Side-chain edits in a minibinder against a CENP-V/GFA domain protein

The target was a bacterial CENP-V/GFA domain-containing protein, possibly a single domain of a longer chain. Its binding site was made mostly of strands and loops, with many arginines set among a few aromatic side chains.

Target sequence: MIAATCHCGAVRVEVPRKPRSLTNCNCSICRRYGTLWAYYKASEVRVSAAPGATSDYAWGDRRLRFVRCNICACITHWEHILPAASSRVGVNARNFEPESLGPVRIRLLDGASTWKYLG

Starting sequence of the 82-residue minibinder: SVRVEIDLKEKRIRIFVANPDLDETEADKVLDKLEAEGVTVDYVIEFEGDKAIPNIELTWKGERLSKRAIELIKELIEIAER

Structure prediction before any mutation:
Amino acid sequence: MIAATCHCGAVRVEVPRKPRSLTNCNCSICRRYGTLWAYYKASEVRVSAAPGATSDYAWGDRRLRFVRCNICACITHWEHILPAASSRVGVNARNFEPESLGPVRIRLLDGASTWKYLG
Amino acid sequence: SVRVEIDLKEKRIRIFVANPDLDETEADKVLDKLEAEGVTVDYVIEFEGDKAIPNIELTWKGERLSKRAIELIKELIEIAER
Repeated sequence: MIAATCHCGAVRVEVPRKPRSLTNCNCSICRRYGTLWAYYKASEVRVSAAPGATSDYAWGDRRLRFVRCNICACITHWEHILPAASSRVGVNARNFEPESLGPVRIRLLDGASTWKYLG
Repeated sequence: SVRVEIDLKEKRIRIFVANPDLDETEADKVLDKLEAEGVTVDYVIEFEGDKAIPNIELTWKGERLSKRAIELIKELIEIAER
């Protein structure tokens, strides 16, 4: 397992493998957050935080919730509000220590219109 | 089930895994071996509405994949079909 933490350390997210690539999504909310996503099955992601340590935001058709630390405001991950067995979690890879990831390919996703990777 | 797209012009193979039971840790070990063979490996998400469909994207620079890389790809597909 490798771990990402919010800046203050109150929220810890553990994943089973280093991401092979990161997604830079250009949709309205992702570009404002400035996040880089690493995707994992929901069953593979362990989130550790005290009760009440996080808040979330959902918009549009309210399919996803974007989770943030209540202390330092870092976006930690997104998840489905109504998950299925195949559901993914988007982990904010900016919260990993750079040394734990090393160099990693960043791919642009056109989430604003086509939902296709560019390039 | 597993769908495979091969684009030899772009030197790219995409493996779309619909199986929610894919052992991604076992698959990752094969992907490490593919990288050792000079294959670039990405996880790529294709979206169909609100459904995220993961796929494994393999690219290479040389003219041909090595025999070992081809065997590793077959192993990966077998894992994905379980």

All structures and effects on binding described here were computed, and none was measured.

In the starting model, the binder's first helix presented acidic side chains to target R17, R20 and R88. Its third strand made backbone hydrogen bonds to target S21 and Y117, and the loop before the helix made others to target K41. Each mutant carried one edit and was compared with the reference, meaning the best design up to that point.

The first mutant, E24D, decreased predicted affinity. In the binder's first helix, E24 had rested against target R17 and K41 and formed salt bridges with R17 and R88, despite the like charge of target E44 nearby. With aspartate, the binder could not be placed reliably. Aspartate keeps the charge but is one methylene shorter, which suggested that reach mattered here.

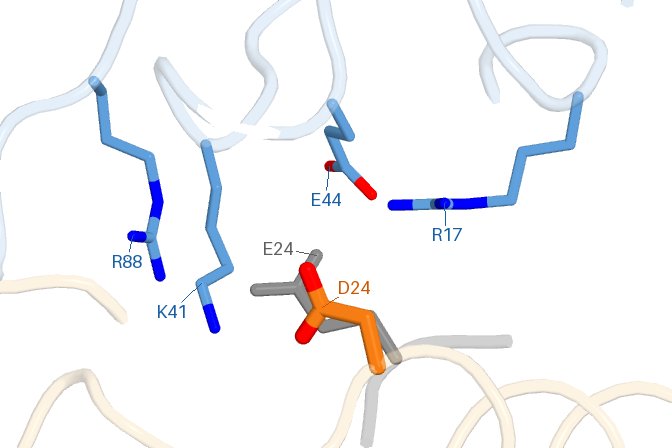
Binder edit E24D is shown with the old side chain in gray, the new one in orange, and target R17, K41, E44 and R88 in blue. Each close-up shows one of several predicted models, with close polar atoms joined by dashes; some don't hold up in repeat predictions, and the text doesn't count them.

D28Y, one helical turn further along, was disfavored by the calculation. Binder D28 had lain against target R17 while engaging R20 through a salt bridge and a backbone hydrogen bond. The mutant gave no dependable model of the complex. A bulky neutral ring was probably a poor substitute for a small acid beside these arginines.

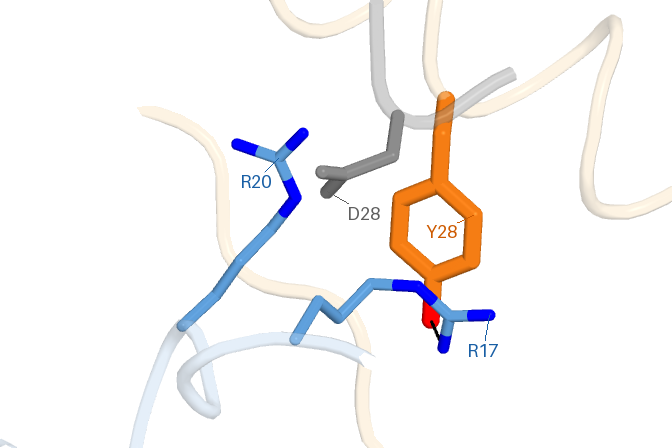
Binder edit D28Y is shown with target R17 and R20.

E24A was predicted to weaken binding. Alanine removed both the carboxylate that had paired with target R17 and R88 and most of the chain that had touched R17 and K41, and the binder's placement became uncertain. Any relief from repulsion by target E44 apparently did not make up for those losses.

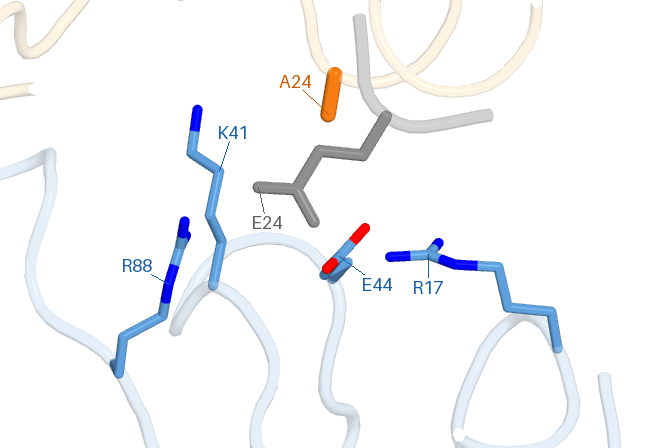
Target R17, K41, E44 and R88 surround binder edit E24A.

V41Y, in the binder's third strand, was inferior by the score, so the starting design remained the reference. The valine had sat against target R20, whereas the tyrosine mutant had no clearly defined binding mode. Aromatic rings can stack on arginine, but this position may have lacked the room or the orientation for it.

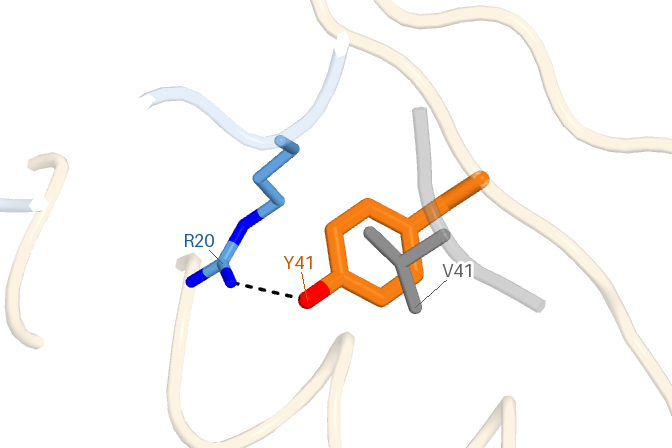
Binder edit V41Y appears beside target R20.

V44F, on the same strand, greatly increased predicted affinity and was carried forward in the new reference. Valine had contacted target R107 and Y117, and phenylalanine kept the same partners. The gain therefore seemed to come from a better fit to them. A broad, flat ring offers more surface to a tyrosine and can also attract the positive guanidinium group of an arginine, an effect called a cation-pi interaction.

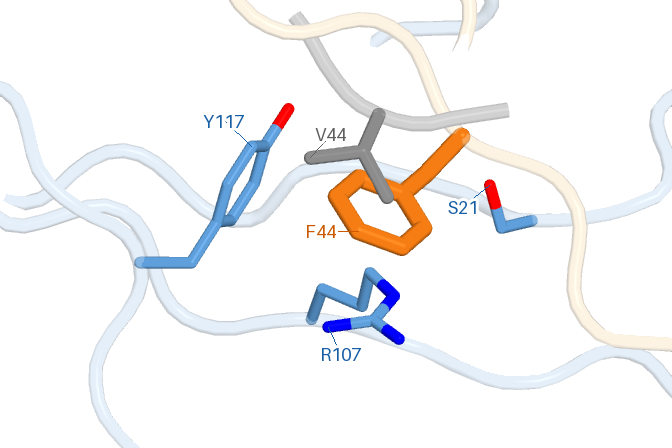
Binder edit V44F is drawn with target S21, R107 and Y117.

The calculation strongly disfavored D23Q, in the loop leading into the binder's first helix. D23 had made no consistent contact with the target, yet the mutant could not be positioned with confidence, so direct contacts did not explain the result. Aspartate often caps the start of a helix, and a role in holding the binder's own shape was one possibility.

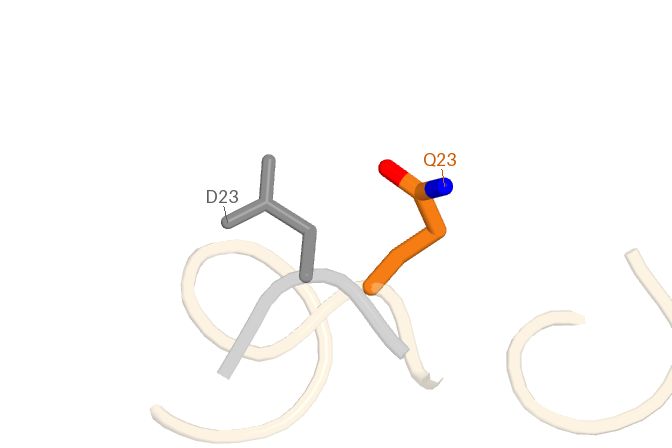
Binder edit D23Q is shown with no target residue near enough to draw.

With F44M, predicted affinity decreased sharply. Methionine still reached target R107 and Y117, while binder F47 lost its contact with target R88 and gained one with W115. Being large and hydrophobic was apparently not enough at position 44, perhaps because a flexible chain could not reproduce the flat face of a ring.

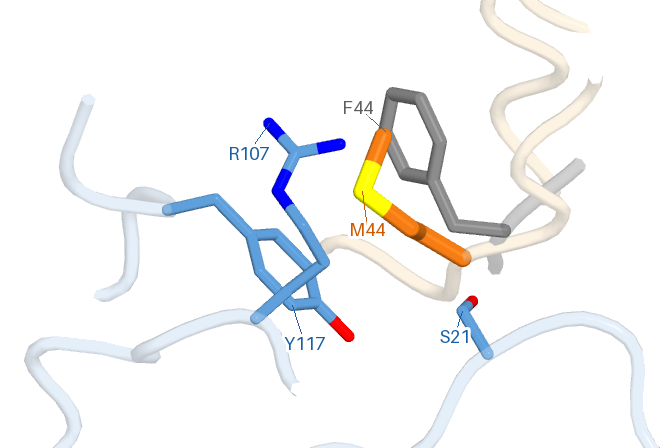
Target S21, R107 and Y117 are drawn around binder edit F44M.

F44E was also far inferior by the score. The phenylalanine's packing against target R107 and Y117 gave way to a complex too uncertain to interpret. Glutamate could in principle pair with R107, but together with valine and methionine, this result pointed to a preference for an aromatic side chain. The reference kept F44.

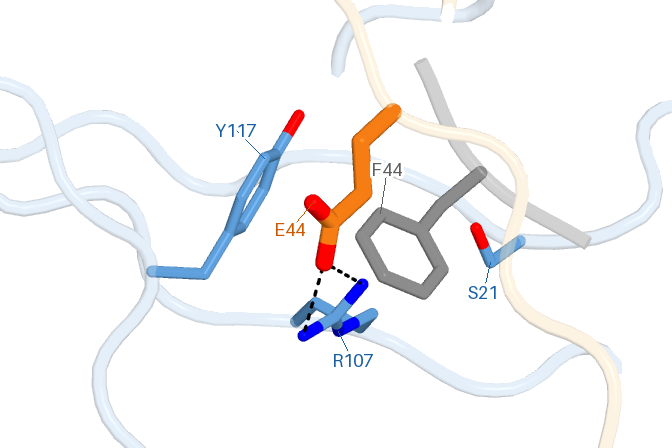
Binder edit F44E appears with target S21, R107 and Y117.

P54V, in the binder's fourth strand, was predicted to strengthen binding and joined V44F in the reference. Proline and valine both only grazed target R88, so the contacts offered no explanation. Proline lacks the backbone amide hydrogen used in strand pairing, whereas valine suits strands well, and the edit may have steadied the binder's sheet.

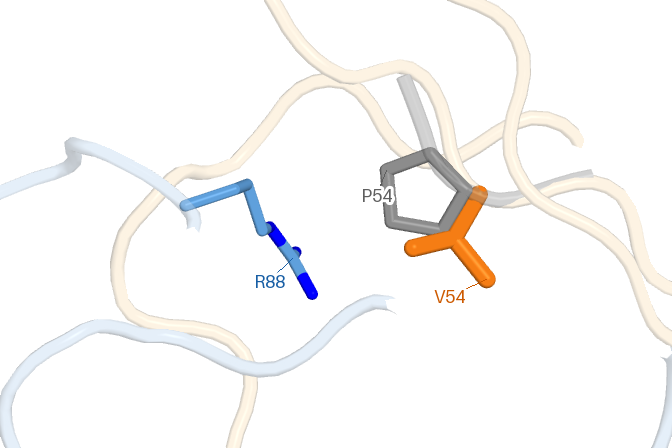
Binder edit P54V is shown near target R88.

F47V, in the third strand, decreased predicted affinity. Valine retained the phenylalanine's contacts with target Y39 and R88, but its surroundings shifted. Binder G49 gained a backbone hydrogen bond to target H80, and binder D50 gained one to S86 along with a contact to A84. Meanwhile, D50 lost its salt bridge to target R63, and binder F44 came away from target Y117. The new contacts seemed to be worth less than what was given up.

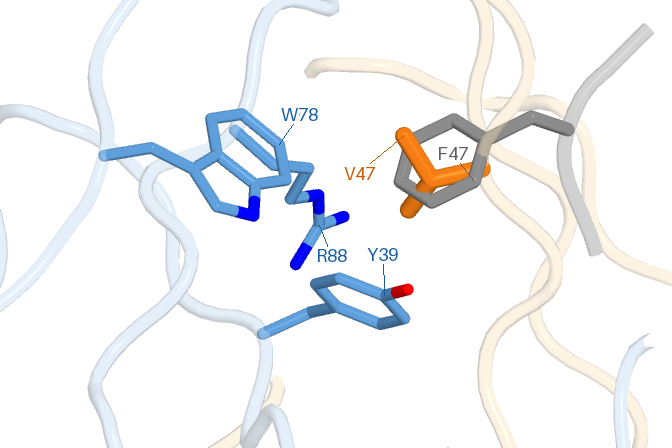
Binder edit F47V is drawn with target Y39, W78 and R88.

L22A left predicted affinity about the same and was not kept. This binder loop residue formed a hydrogen bond to target K41 through its backbone, which alanine did too. Nearby, binder E24 shifted its packing from target R17 to K41. The leucine side chain appeared to add little, as can happen when a contact belongs to the main chain.

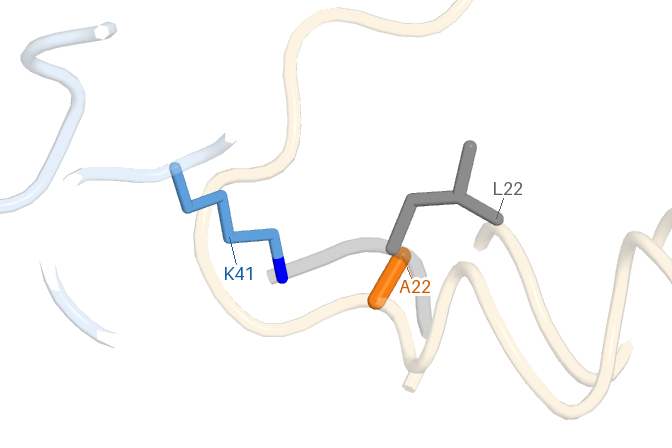
Target K41 is drawn beside binder edit L22A.

I45V was essentially neutral by the score, and the reference kept isoleucine. Both versions of this third-strand residue lay against target Y39 and made a backbone hydrogen bond to Y117. Valine is one carbon smaller but has the same branching near the backbone, which was apparently sufficient.

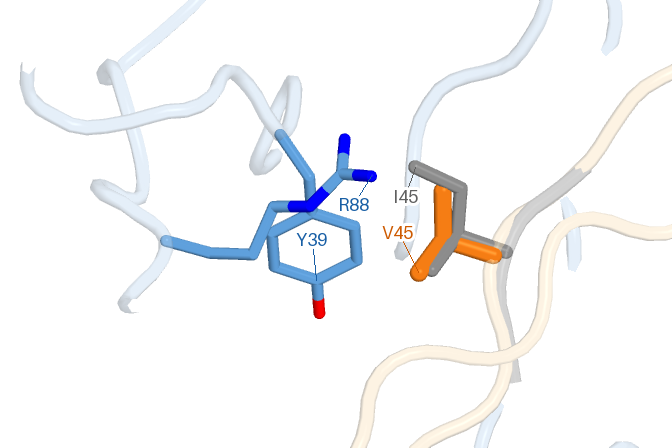
Binder edit I45V appears with target Y39 and R88.

E24M was predicted to weaken binding greatly. In the reference, binder E24 touched target R17 and formed salt bridges with R17 and R88, while the mutant had no trustworthy placement. Methionine offered length without charge, aspartate had offered charge with less length, and alanine neither. The simplest reading was that this position needed both.

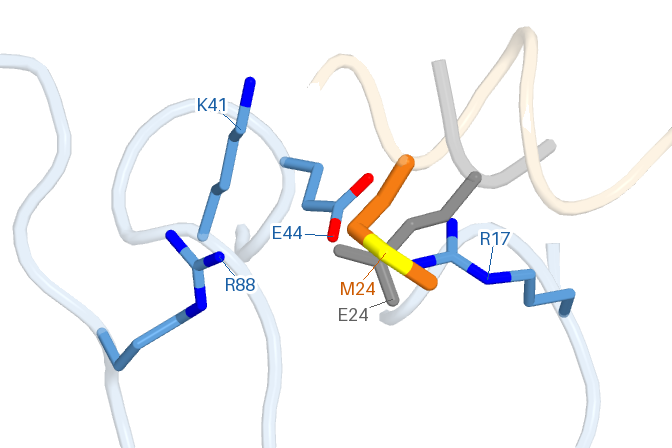
Binder edit E24M is shown among target R17, K41, E44 and R88.

E46V, in the binder's third strand, was disfavored by the calculation. Glutamate and valine each rested against target Y117, leaving the difference unexplained by contacts. Removing a negative charge near such a basic surface may have contributed.

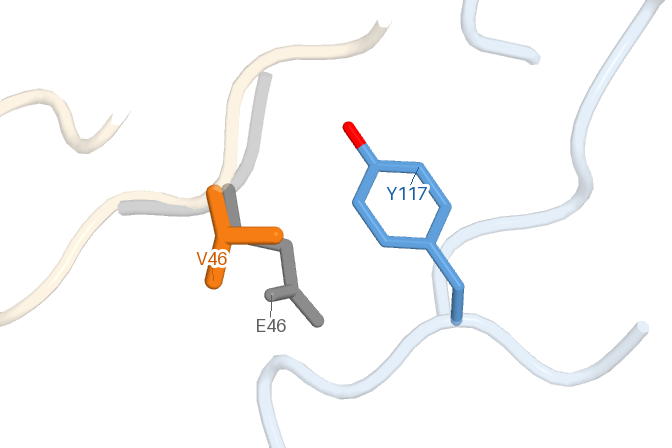
Binder edit E46V is drawn next to target Y117.

Predicted affinity decreased steeply with V41K. The binder's valine only brushed target R20 in this reference, but lysine brought a positive charge close to that arginine, and the salt bridge from binder E35 to R20 disappeared. Repulsion was a likely cause. Since neutral tyrosine had also been disfavored here, added size may have played a part too.

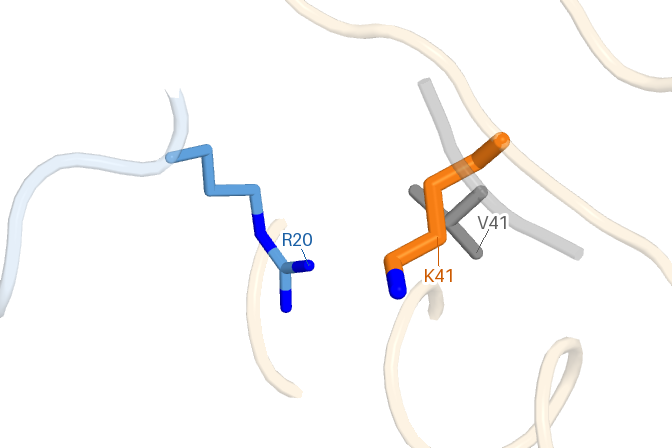
Target R20 is shown with binder edit V41K.

V54Y was inferior to the reference by the score. Tyrosine formed a hydrogen bond to target R88, which valine had scarcely reached, but binder I45 lost contact with target Y39 and binder A52 with R88. The larger ring may have displaced its neighbors, at a cost that the new hydrogen bond did not repay.

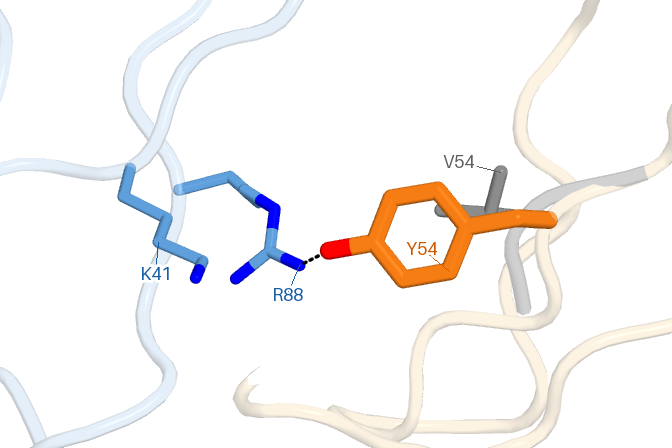
Binder edit V54Y appears with target K41 and R88.

A52G, also in the fourth strand, made no appreciable difference to predicted binding and was not carried forward. Alanine had touched target R88, whereas glycine had no stable contact with the target. Binder I45 now packed against R88, which may have compensated.

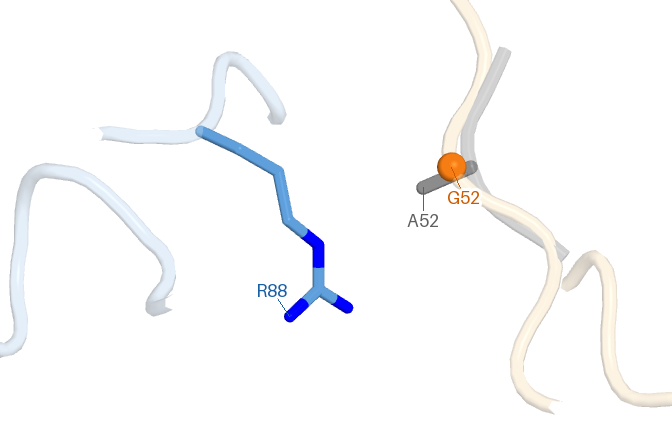
Binder edit A52G is drawn beside target R88.

The calculation neither favored nor disfavored T25D in the binder's first helix, so threonine stayed. Its hydrogen bond to target R17 became a salt bridge in the mutant, but the aspartate also lay near the negative charge of target E44. The attraction and the repulsion plausibly canceled.

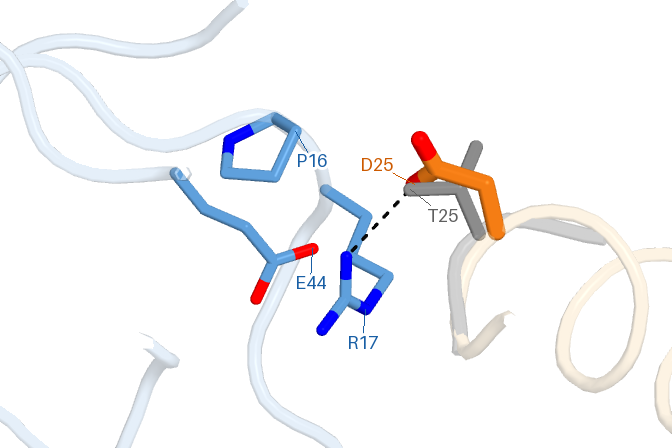
Target P16, R17 and E44 are shown around binder edit T25D.

F47N was predicted to weaken binding. Where the binder's phenylalanine had packed against target Y39 and R88, asparagine made only glancing contact with those residues and W115. Both a smaller polar residue and the smaller nonpolar valine had thus fallen short, suggesting that the ring's broad surface was useful.

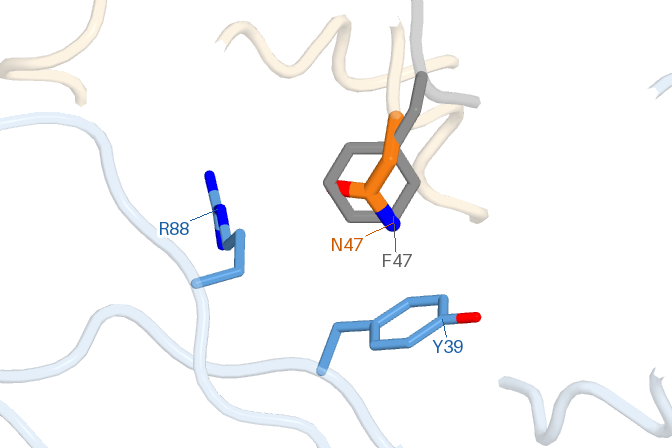
Binder edit F47N is shown with target Y39 and R88.

The best design overall combined V44F and P54V. It was far superior to the starting design by the score, and its interface was predicted with confidence.

Final sequence: SVRVEIDLKEKRIRIFVANPDLDETEADKVLDKLEAEGVTVDYFIEFEGDKAIVNIELTWKGERLSKRAIELIKELIEIAER

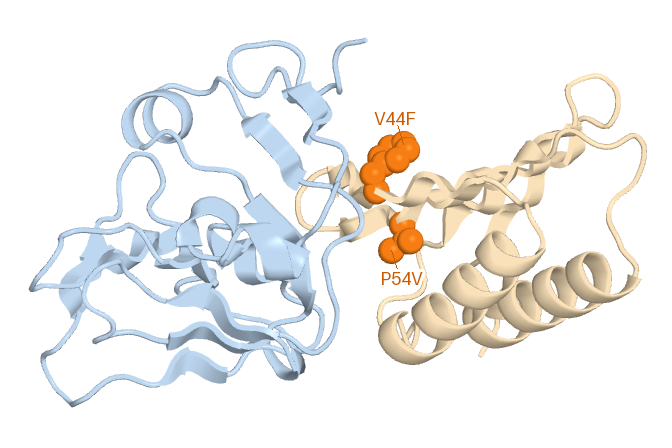
The whole final complex is shown with the target in pale blue, the binder in pale orange, and the side chains changed by V44F and P54V as orange spheres.

Against this target, the predictions favored a binder with an acidic helix and a strand bearing aromatic side chains. On the helix, glutamate was preferred at position 24, where it reached target R17 and R88. Binder D28, D32 and E35 paired with target R20, although only D28 among them was edited. On the strand, phenylalanine was preferred at position 44, against target R107 and Y117, and at position 47, against Y39 and R88. Isoleucine or valine served at binder position 45, glutamate outranked valine at 46, and valine was the best residue tried at 41 and 54. Binder positions 22, 25 and 52 tolerated the edit tried at each.

The predictions argued against shortening or neutralizing binder E24, giving up the ring at 44 or 47, placing tyrosine at 28, 41 or 54, and bringing a positive charge near target R20. They also favored keeping binder D23, which, like V54, mattered despite little or no contact with the target, possibly by supporting the fold that presented the other side chains.